# Mutating a minibinder against a Sphingobacterium Zn-ribbon protein

The target was a DUF2116 family Zn-ribbon domain-containing protein from Sphingobacterium.

Target sequence: MKIAERVCIECNSTLKGRSDKRFCDDGCRNNYNNRLNSNQTSYVRTVNAVLRKNRKILMESLTEGHKVKVDKTILIEAGFQFDFFTHQYKTTAGKVYIFVYEYGYLPLKDDQFLLVKKFE

Starting binder: SRILLVFRHGKYELRVEEDEIEGEPQYDVYIRAGKKLFLFPFDDLREMERFARRAIRFFLLNQ

Every structure and binding change described here was computed from a model of the interface rather than measured.

## Asp19→Glu + Glu22→Leu + Asp28→Lys + Glu47→Trp

This mutant was predicted to bind far worse than the starting binder, which remained the parent sequence. Binder Asp19 and Asp28 had formed salt bridges with target Lys67, while binder Glu22 had hydrogen-bonded to the backbone of target Lys109, and binder Glu47 to target Thr92. The mutant could not be placed reliably. A lysine facing target Lys67 may have been repelled, but any of the mutations could have contributed.

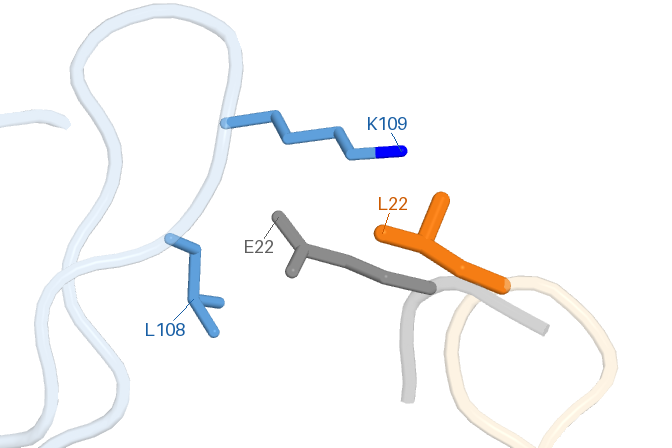
Glu22→Leu is laid onto the earlier pose near target Leu108 and Lys109, with the old side chain gray, the new one orange and target residues blue. These views use one predicted model apiece and draw its polar contacts as dashes; the text counts only contacts that most of the models share.

## Ile21→Met + Tyr30→Gln

The pair was predicted to destabilize the complex and was dropped. Binder Ile21 had only grazed target Lys95 and Leu108, as binder Tyr30 had target His66 and Lys67. Such light contacts did not explain the loss, and the mutant's position was uncertain.

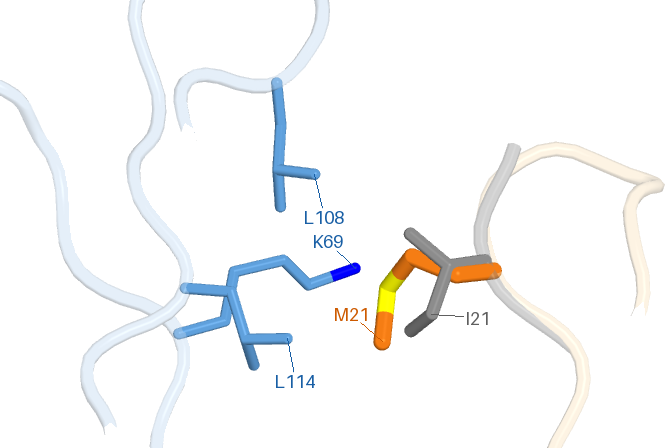
Ile21→Met is shown with target Lys69, Leu108 and Leu114.

## Glu22→Ala

Glu22→Ala brought a large predicted loss and was discarded. From a binder loop, the glutamate had rested against target Leu108 and Lys109 and hydrogen-bonded to the latter's backbone. No dependable complex emerged with alanine, whose methyl group offers little surface and cannot accept a hydrogen bond. The site probably needed a polar side chain able to reach that backbone.

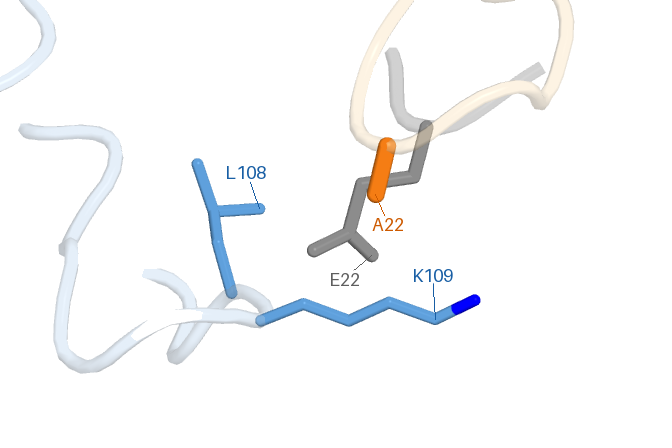
Glu22→Ala appears beside target Leu108 and Lys109.

## Lys36→Arg

Lys36→Arg was predicted to be harmless but no improvement, so the parent sequence stood. The lysine, on the binder's fourth strand, had no lasting contact with the target, and arginine merely brushed target Phe119. Keeping the same charge at the edge of the interface apparently changed little.

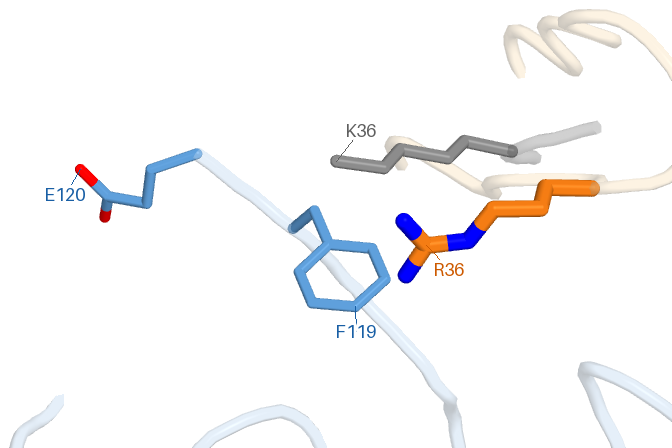
Lys36→Arg is drawn with target Phe119 and Glu120.

## Lys36→Gln + Asp44→Phe

Together, these mutations were predicted to be harmful, and neither was kept. Binder Lys36 had no regular partner, whereas Asp44, in a binder loop, had lain against target Thr92. An aromatic ring may have suited that small polar neighbor poorly, though the mutant's placement was unreliable and the two effects could not be separated.

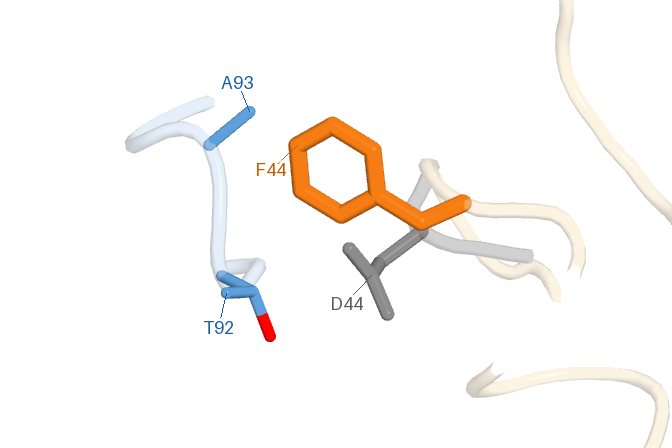
Asp44→Phe is shown near target Thr92 and Ala93.

## Leu39→Asp

Leu39→Asp was predicted to destabilize the complex severely, so leucine stayed. On the binder's fourth strand, it had packed against target His66 and Val116 while its backbone hydrogen-bonded to that of target Lys118. The mutant had no convincing docked structure. Burying a carboxylate means stripping away its water, a cost that the target's nonpolar valine was unlikely to repay.

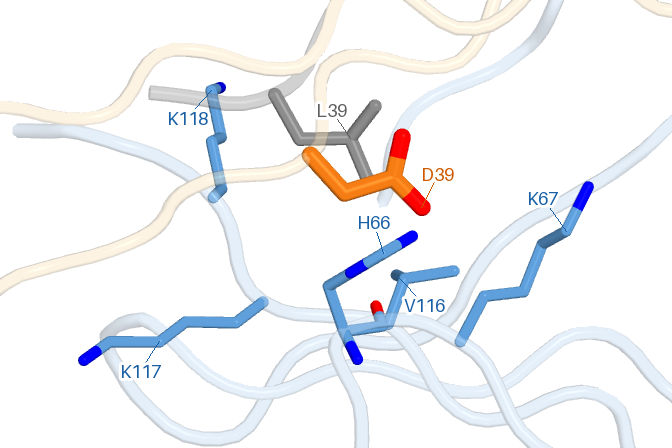
Leu39→Asp appears among target His66, Lys67, Val116, Lys117 and Lys118.

## Leu39→Ala + Pro41→Ile + Phe42→Gly + Glu47→Pro

This combination was predicted to bind worse and was set aside. Besides trimming binder Leu39, it replaced Pro41, which had leaned on target Tyr97 and hydrogen-bonded through its backbone to target Tyr89. Binder Phe42 had skimmed that same Tyr89, and binder Glu47 had bonded to target Thr92. The new contacts were uncertain. Glycine in a strand and proline in a helix often weaken a fold, so the damage may have extended beyond the interface.

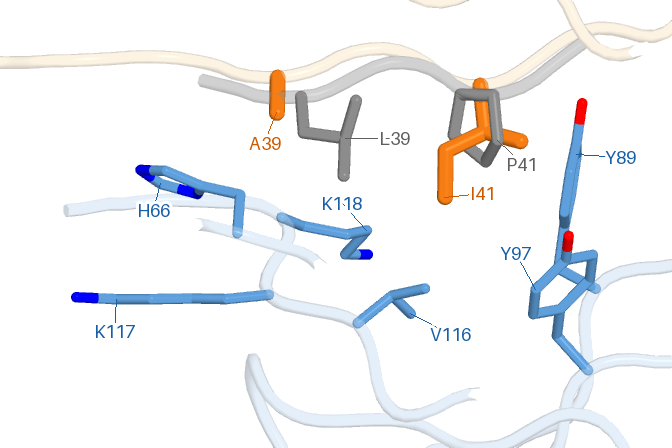
Leu39→Ala and Pro41→Ile are shown with target residues including His66, Tyr89, Tyr97 and Val116.

## Ile21→Leu + Asp44→Asn

Predicted binding was essentially unchanged by this pair, and the parent sequence was retained. Binder Leu21 settled against target Leu108 and Leu114, improving on isoleucine's glancing contacts, and binder Asn44 stayed against target Thr92. Elsewhere, binder Asp19 lost its salt bridge to target Lys67, perhaps offsetting the added hydrophobic packing.

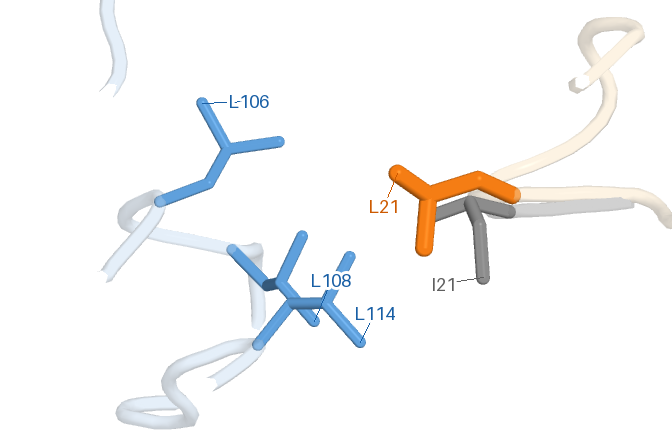
Ile21→Leu is drawn beside target Leu106, Leu108 and Leu114.

## Glu24→Pro + Gln26→Arg + Tyr30→Met + Leu39→Ala

These mutations were predicted to be very harmful and were abandoned. On the binder's third strand, Glu24 had formed a salt bridge with target Lys95, Gln26 had hydrogen-bonded to target Lys67 and Tyr97, and Tyr30 had made only light contact. No trustworthy arrangement was found for the mutant. Removing an acid and adding arginine near target lysines could have hurt, as could putting proline in a strand or shrinking binder Leu39.

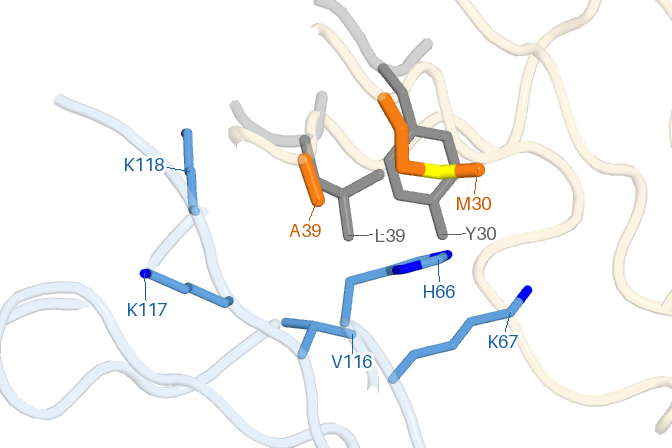
Leu39→Ala and Tyr30→Met appear with target His66, Lys67, Val116, Lys117 and Lys118.

## Glu22→Asp + Phe38→Val

This pair was predicted to stabilize the complex, and the mutant became the parent sequence. Binder Asp22 preserved the packing against target Leu108 and Lys109 and the hydrogen bond to the latter's backbone. Binder Val38 met target Lys118 as well as Phe119, the phenylalanine's former partner, and the backbone of binder Leu39 gained a further hydrogen bond to target Lys118. Valine favors strands, and aspartate has less flexibility to lose on binding than glutamate, so either might have supplied the gain.

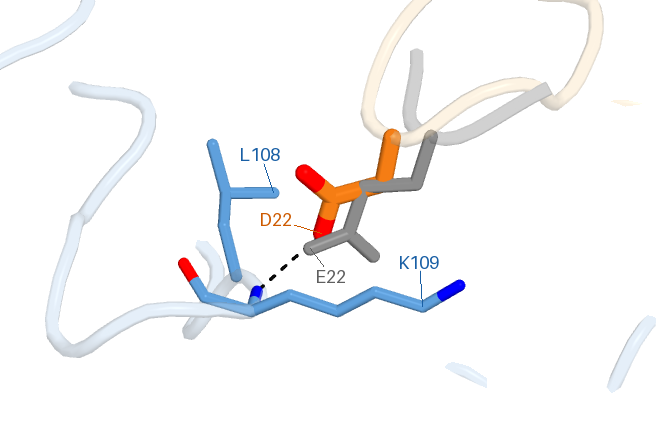
Glu22→Asp is shown against target Leu108 and Lys109.

## Glu24→Phe + Tyr30→His + Val38→Leu + Phe40→Leu

A large predicted loss followed these mutations, and none was carried forward. Phenylalanine could not reproduce binder Glu24's salt bridge to target Lys95. Also at stake were binder Tyr30's packing against target His66, binder Val38's against target Lys118 and Phe119, and binder Phe40's faint contact with target Lys118. With the binding geometry unresolved, no single cause could be assigned.

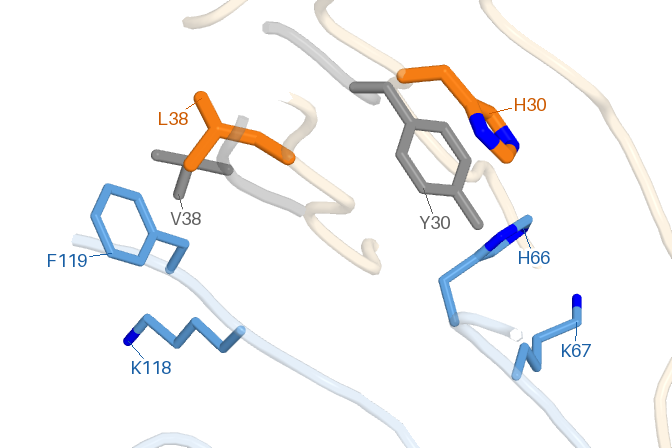
Val38→Leu and Tyr30→His are drawn with target His66, Lys67, Lys118 and Phe119.

## Asp44→Leu

The Asp44→Leu mutant was predicted to bind much worse and was rejected. Aspartate had sat against target Thr92, and with leucine the binder could not be positioned with confidence. Asparagine had been tolerated here in one pair, while phenylalanine had belonged to a losing pair, suggesting that this loop preferred a small polar residue.

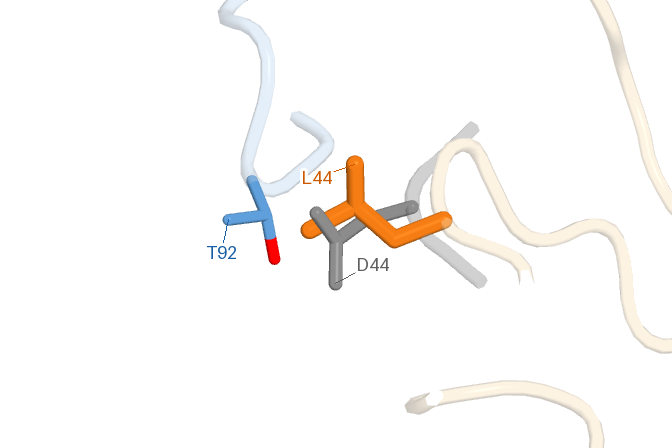
Asp44→Leu appears next to target Thr92.

## Leu39→Trp

Leu39→Trp was predicted to be helpful and entered the parent sequence. Leucine had by then been packing only against target Val116, whereas tryptophan also reached target His66, Lys67, Tyr97 and Lys118 and kept the backbone's hydrogen bonding to Lys118. Nearby, binder Tyr30 gained a hydrogen bond to target His66, while binder Leu37 stopped packing against that histidine.

The broad indole ring can lie against both aromatic residues and the hydrocarbon stems of lysines. It probably filled space that leucine left open, consistent with the predicted losses for aspartate and for the alanine-containing mutants at this position.

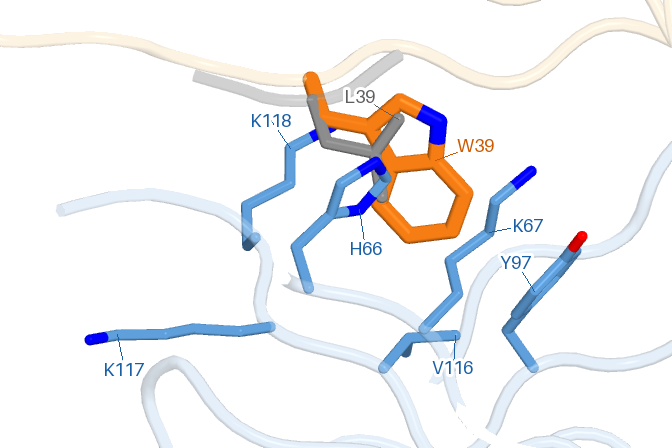
Leu39→Trp is shown among target His66, Lys67, Tyr97, Val116, Lys117 and Lys118.

## Glu24→Asp + Phe40→Ala

The two mutations were predicted to destabilize the complex greatly and were not adopted. Binder Asp24 still formed the salt bridge with target Lys95, and Ala40 gave up only a marginal contact with target Lys118. However, binder Leu37 lost its backbone hydrogen bond to target Glu120, and binder Trp39 left target Tyr97. Target Phe119 now met binder Leu37 and Trp39 instead of Val38. The fourth strand seemed to have shifted against the target, whether because of the shorter acid or the missing ring.

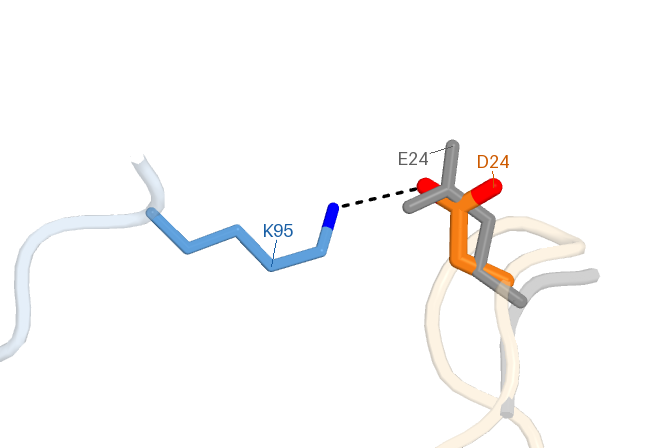
Glu24→Asp is drawn with target Lys95.

## Asp19→Phe

Asp19→Phe was predicted to be highly harmful, and the aspartate was retained. Its salt bridge from the binder's second strand to target Lys67 gave way to a fleeting touch. Backbone pairing also broke between binder Leu37 and target Glu120, and between binder Trp39 and target Lys118, while target Phe119 changed partners. Because the salt bridge had vanished without a net penalty in Ile21→Leu + Asp44→Asn, the wider rearrangement may have mattered as much as the charge.

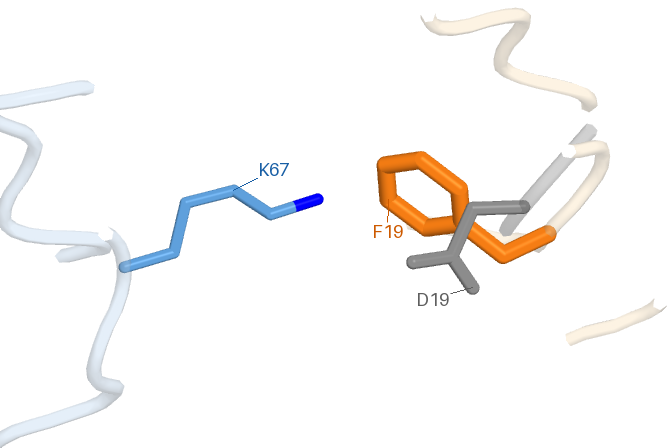
Asp19→Phe appears beside target Lys67.

## Glu18→Gln + Gln26→Asn + Leu37→Thr + Phe58→Trp

This set produced a predicted gain, and all of it passed into the parent sequence. Binder positions 18 and 58 had no persistent target contact before or after. Binder Thr37 kept the backbone hydrogen bond to target Glu120, while binder Asn26 lost glutamine's hydrogen bond to target Tyr97 and only grazed that residue and target Lys67. The contacts did not account for the gain, and no individual mutation could be credited.

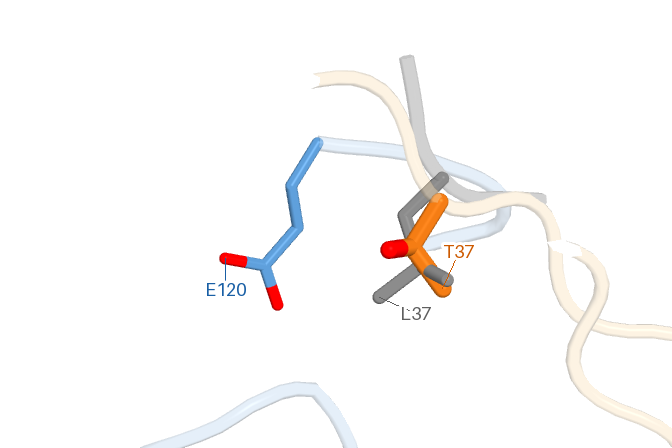
Leu37→Thr is shown with target Glu120.

## Val38→Leu

With Val38→Leu, the binder was predicted to bind worse, so valine stayed. Valine had nestled against target Lys118 and Phe119, but leucine scarcely reached Phe119. Binder Thr37 lost its backbone bond to target Glu120, and binder Trp39 came away from target Lys67 and Tyr97. New packing of binder Tyr30, Thr37 and Trp39 against target Phe119 apparently did not compensate. Valine's compact, β-branched shape may have held the strand in better alignment.

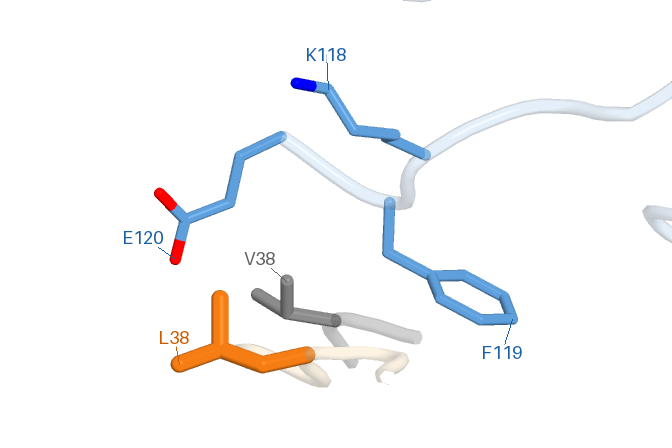
Val38→Leu is drawn near target Lys118, Phe119 and Glu120.

## Gln18→Glu + Asp22→Glu + Trp39→Leu + Phe42→Tyr

This mutant suffered a steep predicted loss and left the parent sequence unchanged. Binder positions 18, 22 and 42 behaved much as before. Binder Leu39 kept its backbone bonding to target Lys118 but lost tryptophan's broad packing, and binder Tyr30 lost its hydrogen bond to target His66. Binder Ile21 and Thr37 gained contact with target Leu114 and His66, respectively. Removing the indole was the likeliest cause, given its earlier predicted benefit alone.

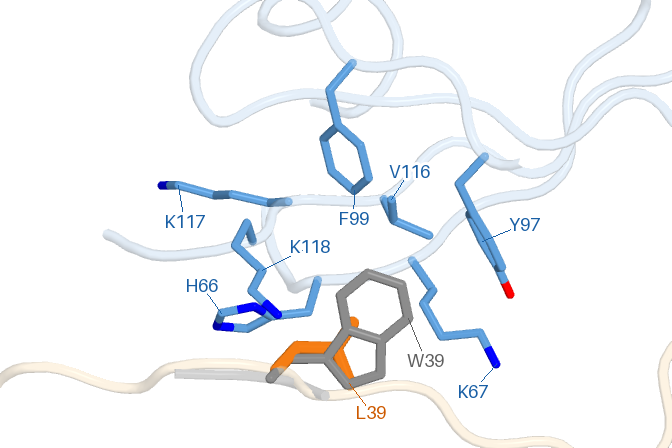
Trp39→Leu appears with target residues including His66, Lys67, Tyr97, Phe99, Val116 and Lys118.

## The resulting design and what the predictions favored

The best design carried Glu18→Gln + Glu22→Asp + Gln26→Asn + Leu37→Thr + Phe38→Val + Leu39→Trp + Phe58→Trp. It was predicted to bind far better than the starting binder, with a confidently modelled interface.

Final binder: SRILLVFRHGKYELRVEQDEIDGEPNYDVYIRAGKKTVWFPFDDLREMERFARRAIRWFLLNQ

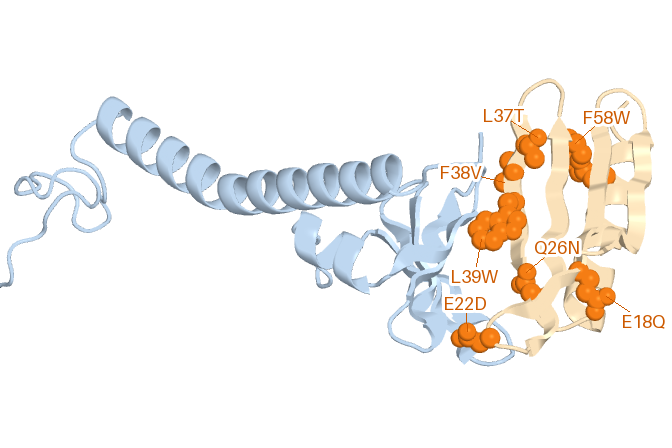
The whole final complex shows the target in pale blue and the binder in pale orange, with side chains that differ from the start as orange spheres.

The predictions favored a binder whose fourth strand paired, backbone to backbone, with target Lys118 and Glu120. Along that strand, they preferred a large aromatic tryptophan at position 39, covering target His66, Lys67, Tyr97, Val116 and Lys118, and valine over leucine at 38. Binder Pro41 extended the packing to target Tyr89 and Tyr97.

Around this strand, the favored design matched target lysines with acids: binder Asp19 and Asp28 faced target Lys67, and binder Glu24 faced target Lys95. An acid at binder position 22 held the backbone of target Lys109. Binder Asp43, a small polar residue at 44, and Glu47 met the target's stretch from Thr91 to Ala93, although Asp43 was never varied.

The predictions argued most directly against aspartate at binder position 39 and nonpolar replacements at 19, 22 or 44. Positive charges near target Lys67, and new prolines or glycines within strands or the helix, also looked unfavorable, though they appeared only alongside other mutations. Extra packing against target Phe119 was a poor predicted trade whenever the backbone pairing was lost with it.